The target was a protein-serine/threonine kinase, possibly a single domain of it: MKAARFVMRSASSLSSAGLVPREVELFSRYSPSPLSMKQLLDFGSENACERTSFAFLRQELPVRLANILKEIDILPERLVNTPSVQLVKSWYIQSLMDLVEFHEKSSEDQKVLSDFVDALIKVRNRHHNVVPTMAQGILEYKDTCTVDPVTNQNLQYFLDRFYMNRISTRMLMNQHSK

The starting design was a 68-residue minibinder: DDDDDDDDDELFELLPNSFLSALLSLFAEAFDDDDDDSVDEIFEFLADELAEFKRDIERLAEDRARRQ

The two are predicted to dock like this:
Amino acid sequence: MKAARFVMRSASSLSSAGLVPREVELFSRYSPSPLSMKQLLDFGSENACERTSFAFLRQELPVRLANILKEIDILPERLVNTPSVQLVKSWYIQSLMDLVEFHEKSSEDQKVLSDFVDALIKVRNRHHNVVPTMAQGILEYKDTCTVDPVTNQNLQYFLDRFYMNRISTRMLMNQHSK
Amino acid sequence: DDDDDDDDDELFELLPNSFLSALLSLFAEAFDDDDDDSVDEIFEFLADELAEFKRDIERLAEDRARRQ
Repeated sequence: MKAARFVMRSASSLSSAGLVPREVELFSRYSPSPLSMKQLLDFGSENACERTSFAFLRQELPVRLANILKEIDILPERLVNTPSVQLVKSWYIQSLMDLVEFHEKSSEDQKVLSDFVDALIKVRNRHHNVVPTMAQGILEYKDTCTVDPVTNQNLQYFLDRFYMNRISTRMLMNQHSK
Repeated sequence: DDDDDDDDDELFELLPNSFLSALLSLFAEAFDDDDDDSVDEIFEFLADELAEFKRDIERLAEDRARRQ
């Protein structure tokens, strides 16, 4: 399992005053681990213990959430500002903030491990409608704006990455919460 | 109804054709090796994801048709 990609954060992560934009900026500097679906499954079902899985996921999941938030922000402004896309953003931001709370907590505390599982369940439930809500935003945008072929291609590229991120993230959370 | 099938294809293009392509690519990778319980688990997970995606898109398509 490729867990070594994370970078230790020092004093800058201790500034809690600049919450959401700072956390998105900080975690989006790292790339999601390039794991196949088989590697994702092996991560959760191999000999990994809950503490090892927790240590990996508390880093990996914020990275994946932040990267998607940055990709959303580079979409056309009229698309980003649709109520539907703003709602998806709010779900991802809240989920990022929920999970970064575990960065400073001890993996030897069983309460922390149990709370992390509860947080993953909350994230999964919060994101229940992500697919149709993002789709609604895309279609609302296309209904109100002329979309040239290049822009349409860029939207398809974004949707590919968005849904792959969602699938892999859901697999990771599912394997940990088994 | 067959013309509605063309509308369904357009909705899948708006909501990435690559979702299915990505799943098929992952299926092919899962089959490059030994068949065991983990392969079955991957298929079950991906099948559930695809079914949910299809229901969501079909519901959205129905909502749009009703508004027109």

The site was mostly helical. The binder's two helices lay across the target's hydrophobic Met37, Leu139, Leu159, Tyr163, Met164 and Ile167, among charged neighbours such as Lys142, Asp160 and Arg170. Every structure and binding outcome here came from computation rather than experiment.

## Variant 1: S38R+R59E

The starting design was our first lead. Its Ser38 rested against the target's Leu41, while Arg59 had no lasting contact. With S38R+R59E in place, the binder was predicted to match the current lead. Arg38 met the target's Lys38 and formed a salt bridge with its Asp42, but an exposed charge pair may be worth little. Neither mutation was kept.

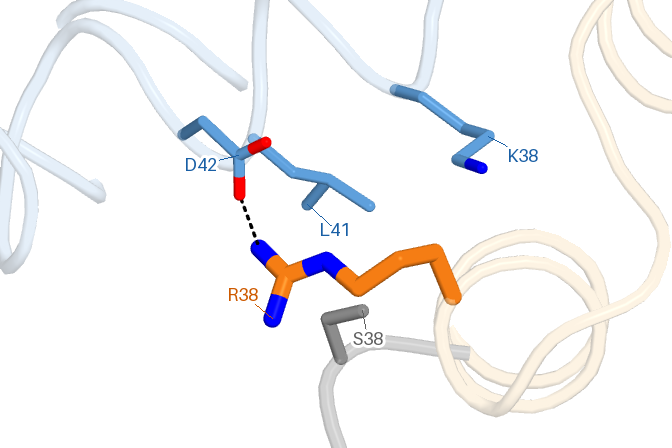
S38R, with the old side chain gray, the new one orange, and target Lys38, Leu41 and Asp42 blue. Only one of the repeated predictions is pictured each time, with dashes for its possible hydrogen bonds; the text goes by what most predictions agree on, which may be fewer bonds.

## Variant 2: N17D+L46M+E49Q

The binder's Asn17 grazed target Gln156, Leu46 touched target Met37, and Glu49 formed a salt bridge with target Arg170. After these mutations, predicted affinity was lower than the lead's. No reliable binding arrangement emerged, so the lost charge pair was only a suspect.

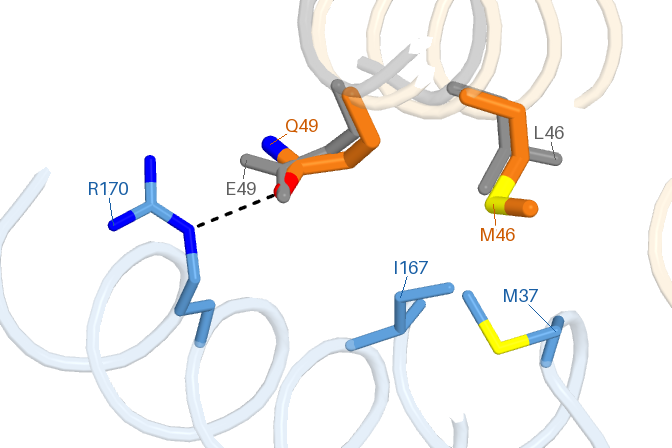
E49Q and L46M, with target Met37, Ile167 and Arg170.

## Variant 3: E29Q+R67N

The binder's Glu29 lay against target Ser36, and Arg67 had no regular partner. Once E29Q+R67N was in the sequence, computed affinity was essentially unchanged. Neither new residue held a contact, suggesting that touching Ser36 was dispensable. The lead stayed.

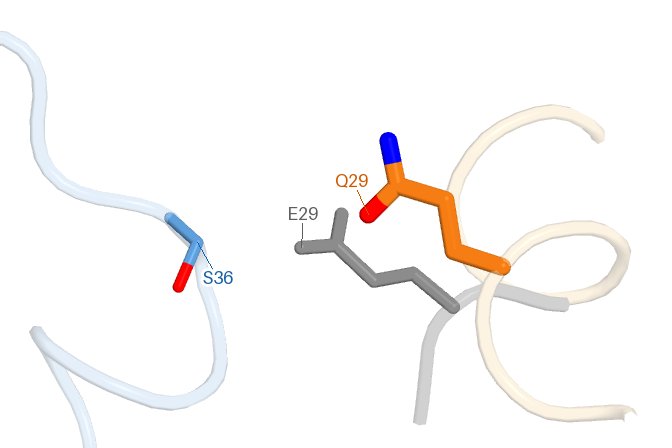
E29Q, with target Ser36.

## Variant 4: A22R

The binder's small Ala22 sat against target Met164. Relative to the current lead, A22R made an equivalent predicted binder and was set aside. Arginine kept that contact and paired with target Asp160, while binder Ser18 stopped packing there, so gains and losses may have cancelled.

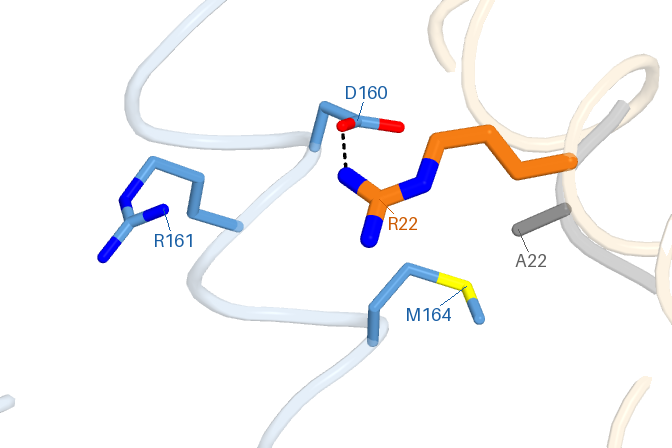
A22R, with target Asp160, Arg161 and Met164.

## Variant 5: L15H+E58R

The binder's Leu15 touched target Ala135, while Glu58 had no stable contact. With both mutations engineered in, the target was predicted to find the binder a tighter partner, and this became the current lead. His15 kept Ala135, reached the target's Ile138 and Leu159, and hydrogen-bonded to its Tyr163. Arg58 stayed unengaged, so a ring able both to pack and to hydrogen-bond was the likelier cause, though it was never tested alone.

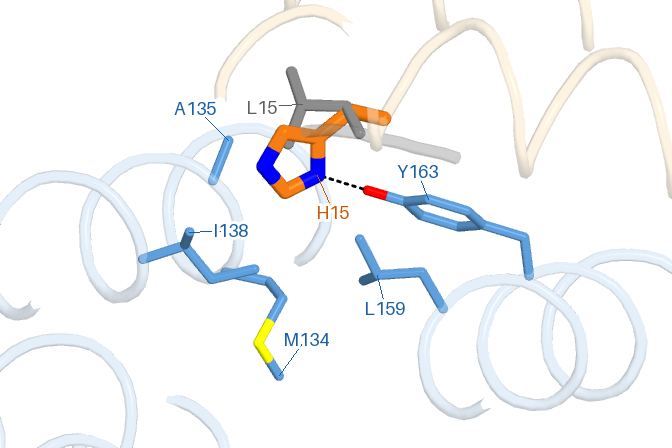
L15H, with target Ala135, Ile138, Leu159 and Tyr163.

## Variant 6: F19M+F45L+E49M

The binder's Phe19 covered target Tyr163 and Ile167, Phe45 covered target Arg170 and Met171, and Glu49 paired with that arginine. When these mutations entered the lead, predicted binding declined sharply. The binder could not be placed with confidence, perhaps because aliphatic chains replaced neither the flat rings nor the charge.

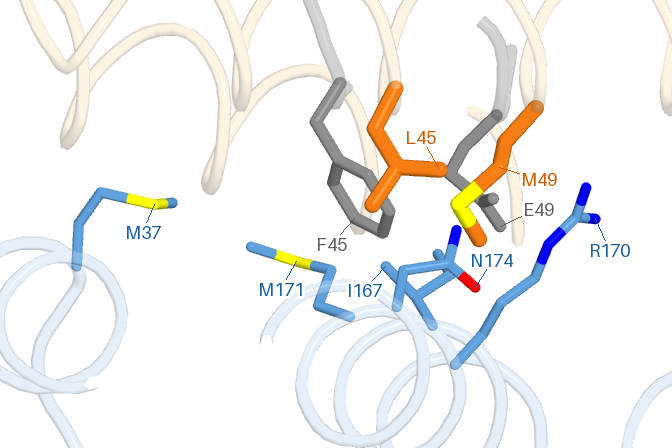
F45L and E49M, with target Ile167, Arg170 and Met171.

## Variant 7: L14M

The binder's Leu14 touched target Leu155 and Gln156, with a backbone hydrogen bond to the latter. With L14M in place, the binder was predicted to outbind the lead by a wide margin, and replaced it. Met14 kept the hydrogen bond and nestled against target Asn152, Leu155 and Leu159, while binder Glu10 settled onto target Leu139 and Lys142. A flexible, unbranched chain probably fitted this patch better.

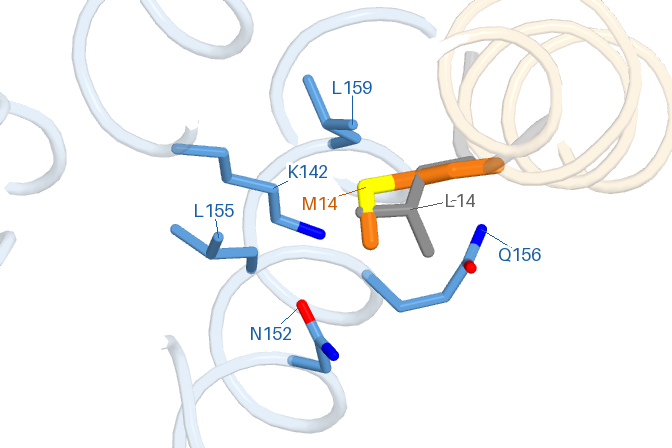
L14M, with target Asn152, Leu155, Gln156 and Leu159.

## Variant 8: L26M+F45L+E49G

The binder's Leu26 spanned target Met37, Met164 and Ile167, while Phe45 and Glu49 held target Arg170. After these mutations, predicted affinity was far lower, with no dependable complex. Glycine removed a charge and tends to destabilize helices, which may have compounded the loss of the ring.

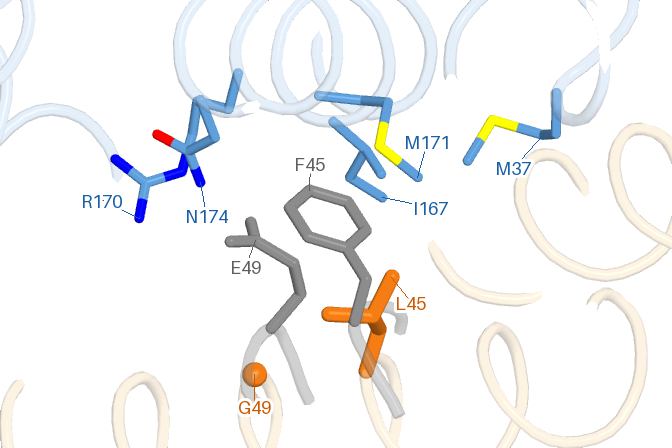
F45L and E49G overlaid on the earlier design's pose, with target Arg170 and Met171.

## Variant 9: F19V+A22D+E49S

The binder's Phe19 and Ala22 shared target Tyr163, and Glu49 paired with target Arg170. Once these mutations were in, computed affinity was much lower and the binder's position uncertain. Besides the missing ring and salt bridge, Asp22 might have repelled target Asp160.

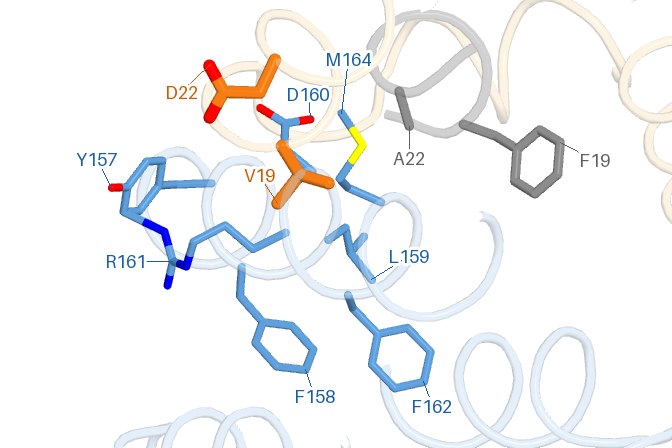
A22D and F19V overlaid on the earlier design's pose, with target Leu159, Asp160 and Met164.

## Variant 10: E10A+A22L+L26V

The binder's Glu10 touched target Leu139 and formed a salt bridge with target Lys142; Ala22 and Leu26 both met target Met164. Relative to the lead, these mutations made a far poorer predicted binder. Without a trustworthy structure, lost charge and disturbed packing were both plausible causes.

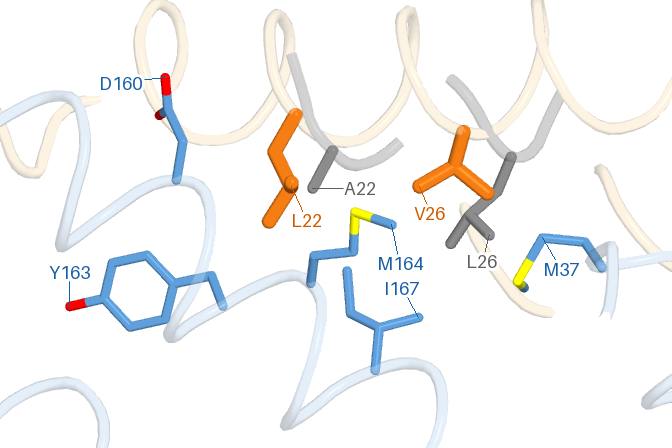
A22L and L26V, with target Met37, Tyr163, Met164 and Ile167.

## Variant 11: E10D+F45K

The binder's Glu10 reached target Lys142, and Phe45 lay on target Arg170 and Met171. With E10D+F45K engineered in, the target was expected to find the binder a much looser partner. No clear arrangement emerged. Lysine probably put like charges together near Arg170, and the shorter aspartate may have lacked reach.

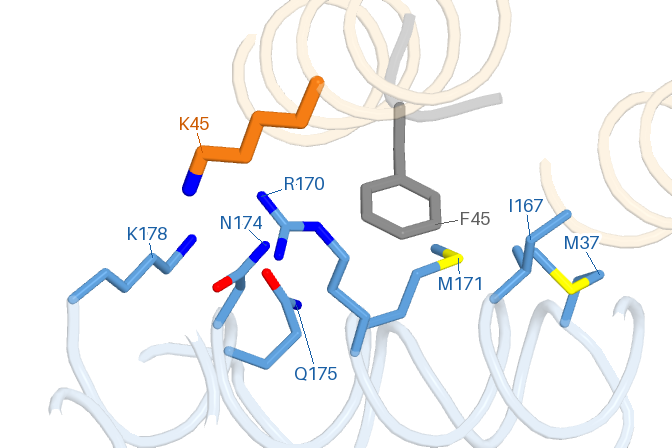
F45K, with target Arg170, Met171 and Lys178.

## Variant 12: E52Q+F53L

The binder's Glu52 also paired with target Arg170, while Phe53 pressed against target Val131 and Tyr163. When E52Q+F53L was introduced, modelled binding fell steeply and the complex was unresolved. Neutralizing the acid, removing the ring, or both could have been responsible.

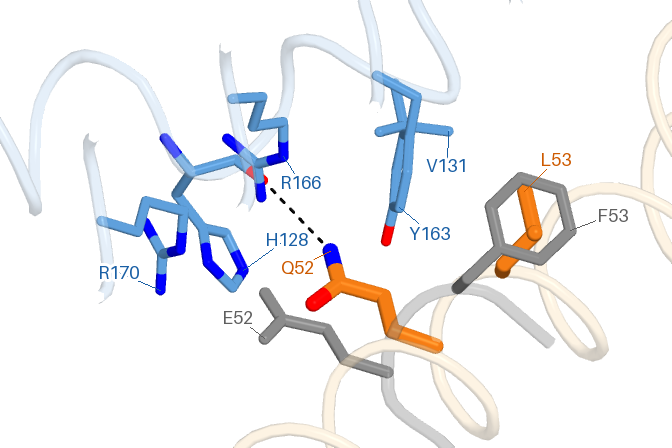
F53L and E52Q, with target Val131, Tyr163 and Arg170.

## Variant 13: F45I+E49K

The binder's Phe45 and Glu49 both leaned on target Arg170. With F45I+E49K in place, the binder was predicted to underperform the lead badly, and had no reliable placement. Charge reversal likely turned attraction into repulsion, while isoleucine offered no flat face to the arginine.

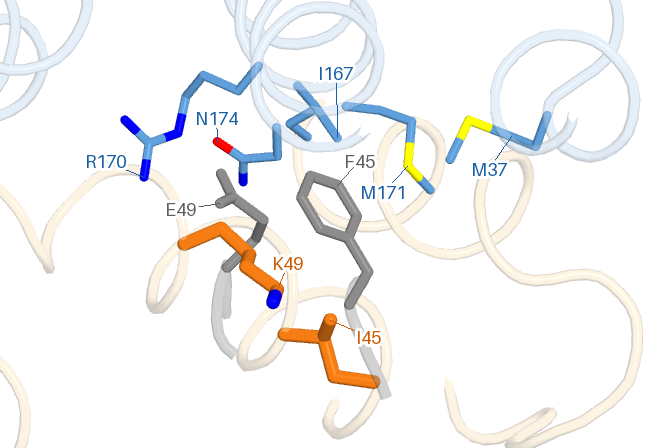
E49K and F45I overlaid on the earlier design's pose, with target Arg170 and Met171.

## Variant 14: E10A+A22K

The binder's Glu10 paired with target Lys142, and Ala22 touched target Tyr163 and Met164. After E10A+A22K, predicted affinity was far lower, with no convincing complex. Since an earlier lead had tolerated arginine at position 22, suspicion fell more on losing Glu10.

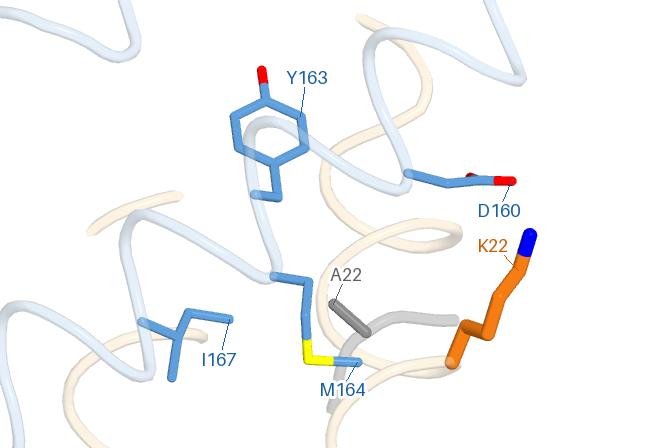
A22K overlaid on the earlier design's pose, with target Asp160, Tyr163 and Met164.

## Variant 15: L11D+F19R+L23M

The binder's Leu11 touched target Leu139, while Phe19 and Leu23 shared target Ile167. Once these mutations were in, expected affinity was much lower. The binding geometry was uncertain, but forcing two charges against hydrophobic surface was probably costly.

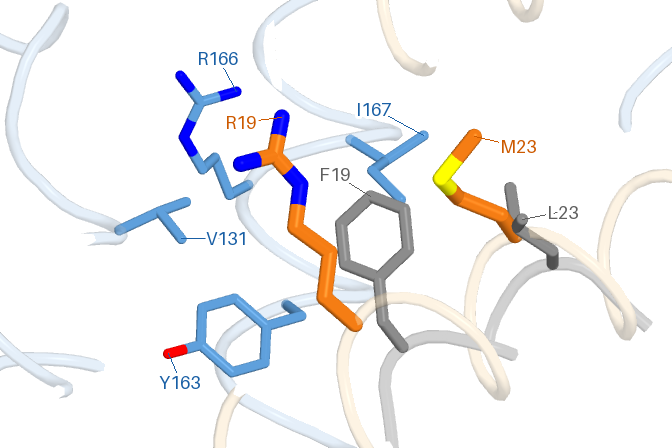
F19R and L23M, with target Tyr163, Arg166 and Ile167.

## Variant 16: R64A

The binder's Arg64 lay along target Leu139 and formed a salt bridge with target Asp143. Relative to the lead, R64A alone made a far poorer predicted binder, with no assured placement. Alanine presumably could replace neither the long chain's packing nor its polar tip.

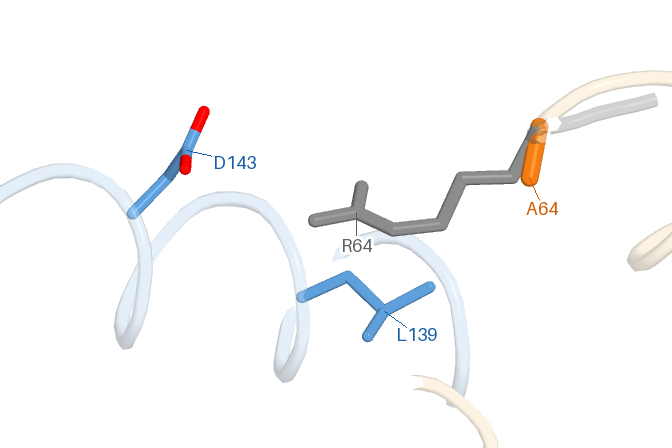
R64A, with target Leu139 and Asp143.

## Variant 17: L60M

The binder's Leu60 sat among target Pro132, Ala135 and Gln136. With L60M engineered in, the target was predicted to find the binder a much looser partner. Met60 lost Gln136, and binder Glu10 let go of target Leu139 and Lys142. New contacts appeared elsewhere, suggesting that methionine had shifted the binder into a less favorable seat.

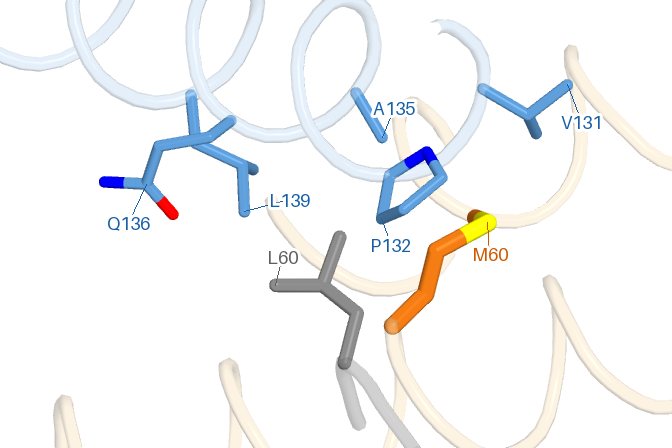
L60M, with target Pro132, Ala135 and Gln136.

## Variant 18: S21R+S25T+S38A

These binder serines only brushed the target: Ser21 at Asp160, Ser25 at Met164, and Ser38 at Lys38 and Leu41. When the mutations were introduced, predicted binding improved, and all were kept. Arg21 formed a salt bridge with Asp160, Thr25 rested on Met164, and Ala38 met Lys38. Firming up marginal contacts probably helped, though no single mutation could be credited.

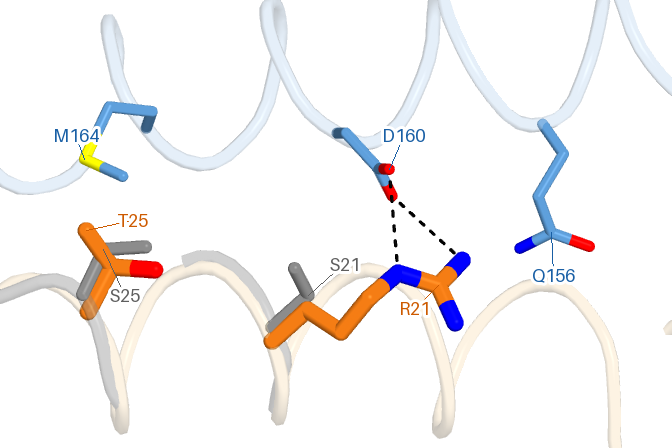
S21R and S25T, with target Gln156, Asp160 and Met164.

## What the predictions favored

The best design was variant 18, carrying L14M+L15H+S21R+S25T+S38A+E58R and predicted to bind far better than the start: DDDDDDDDDELFEMHPNSFLRALLTLFAEAFDDDDDDAVDEIFEFLADELAEFKRDIRRLAEDRARRQ

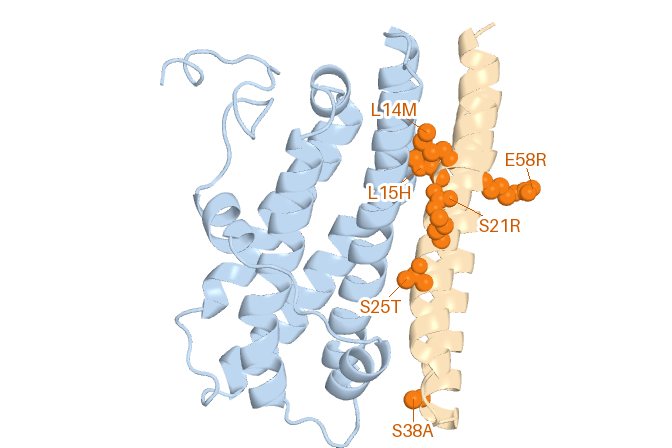
The final complex, with the target pale blue, the binder pale orange, and side chains that differ from the start as orange spheres.

On the binder's first helix, the predictions favored flexible methionine at 14, against target Gln156 and Leu159, the only gain traced to a single mutation. In combinations, they favored histidine at 15 bonding to target Tyr163, arginine at 21 facing target Asp160, and threonine at 25 on target Met164.

On the second helix, single mutations supported keeping branched Leu60 and long, basic Arg64. Combined mutations pointed less directly to aromatic rings at 45 and 53 and acids at 49 and 52 around target Arg170, along with the first helix's Glu10 and hydrophobic Leu11, Phe19 and Leu26. In the final model, Glu10 and Arg64 still touched target Leu139 without their earlier salt bridges, so their value may lie partly in packing.

The predictions argued against charges on the hydrophobic patch, positive residues facing target Arg170, and trimming the aromatic rings. An added salt bridge was not enough in itself: the favored designs preserved the central contacts and added close packing around them.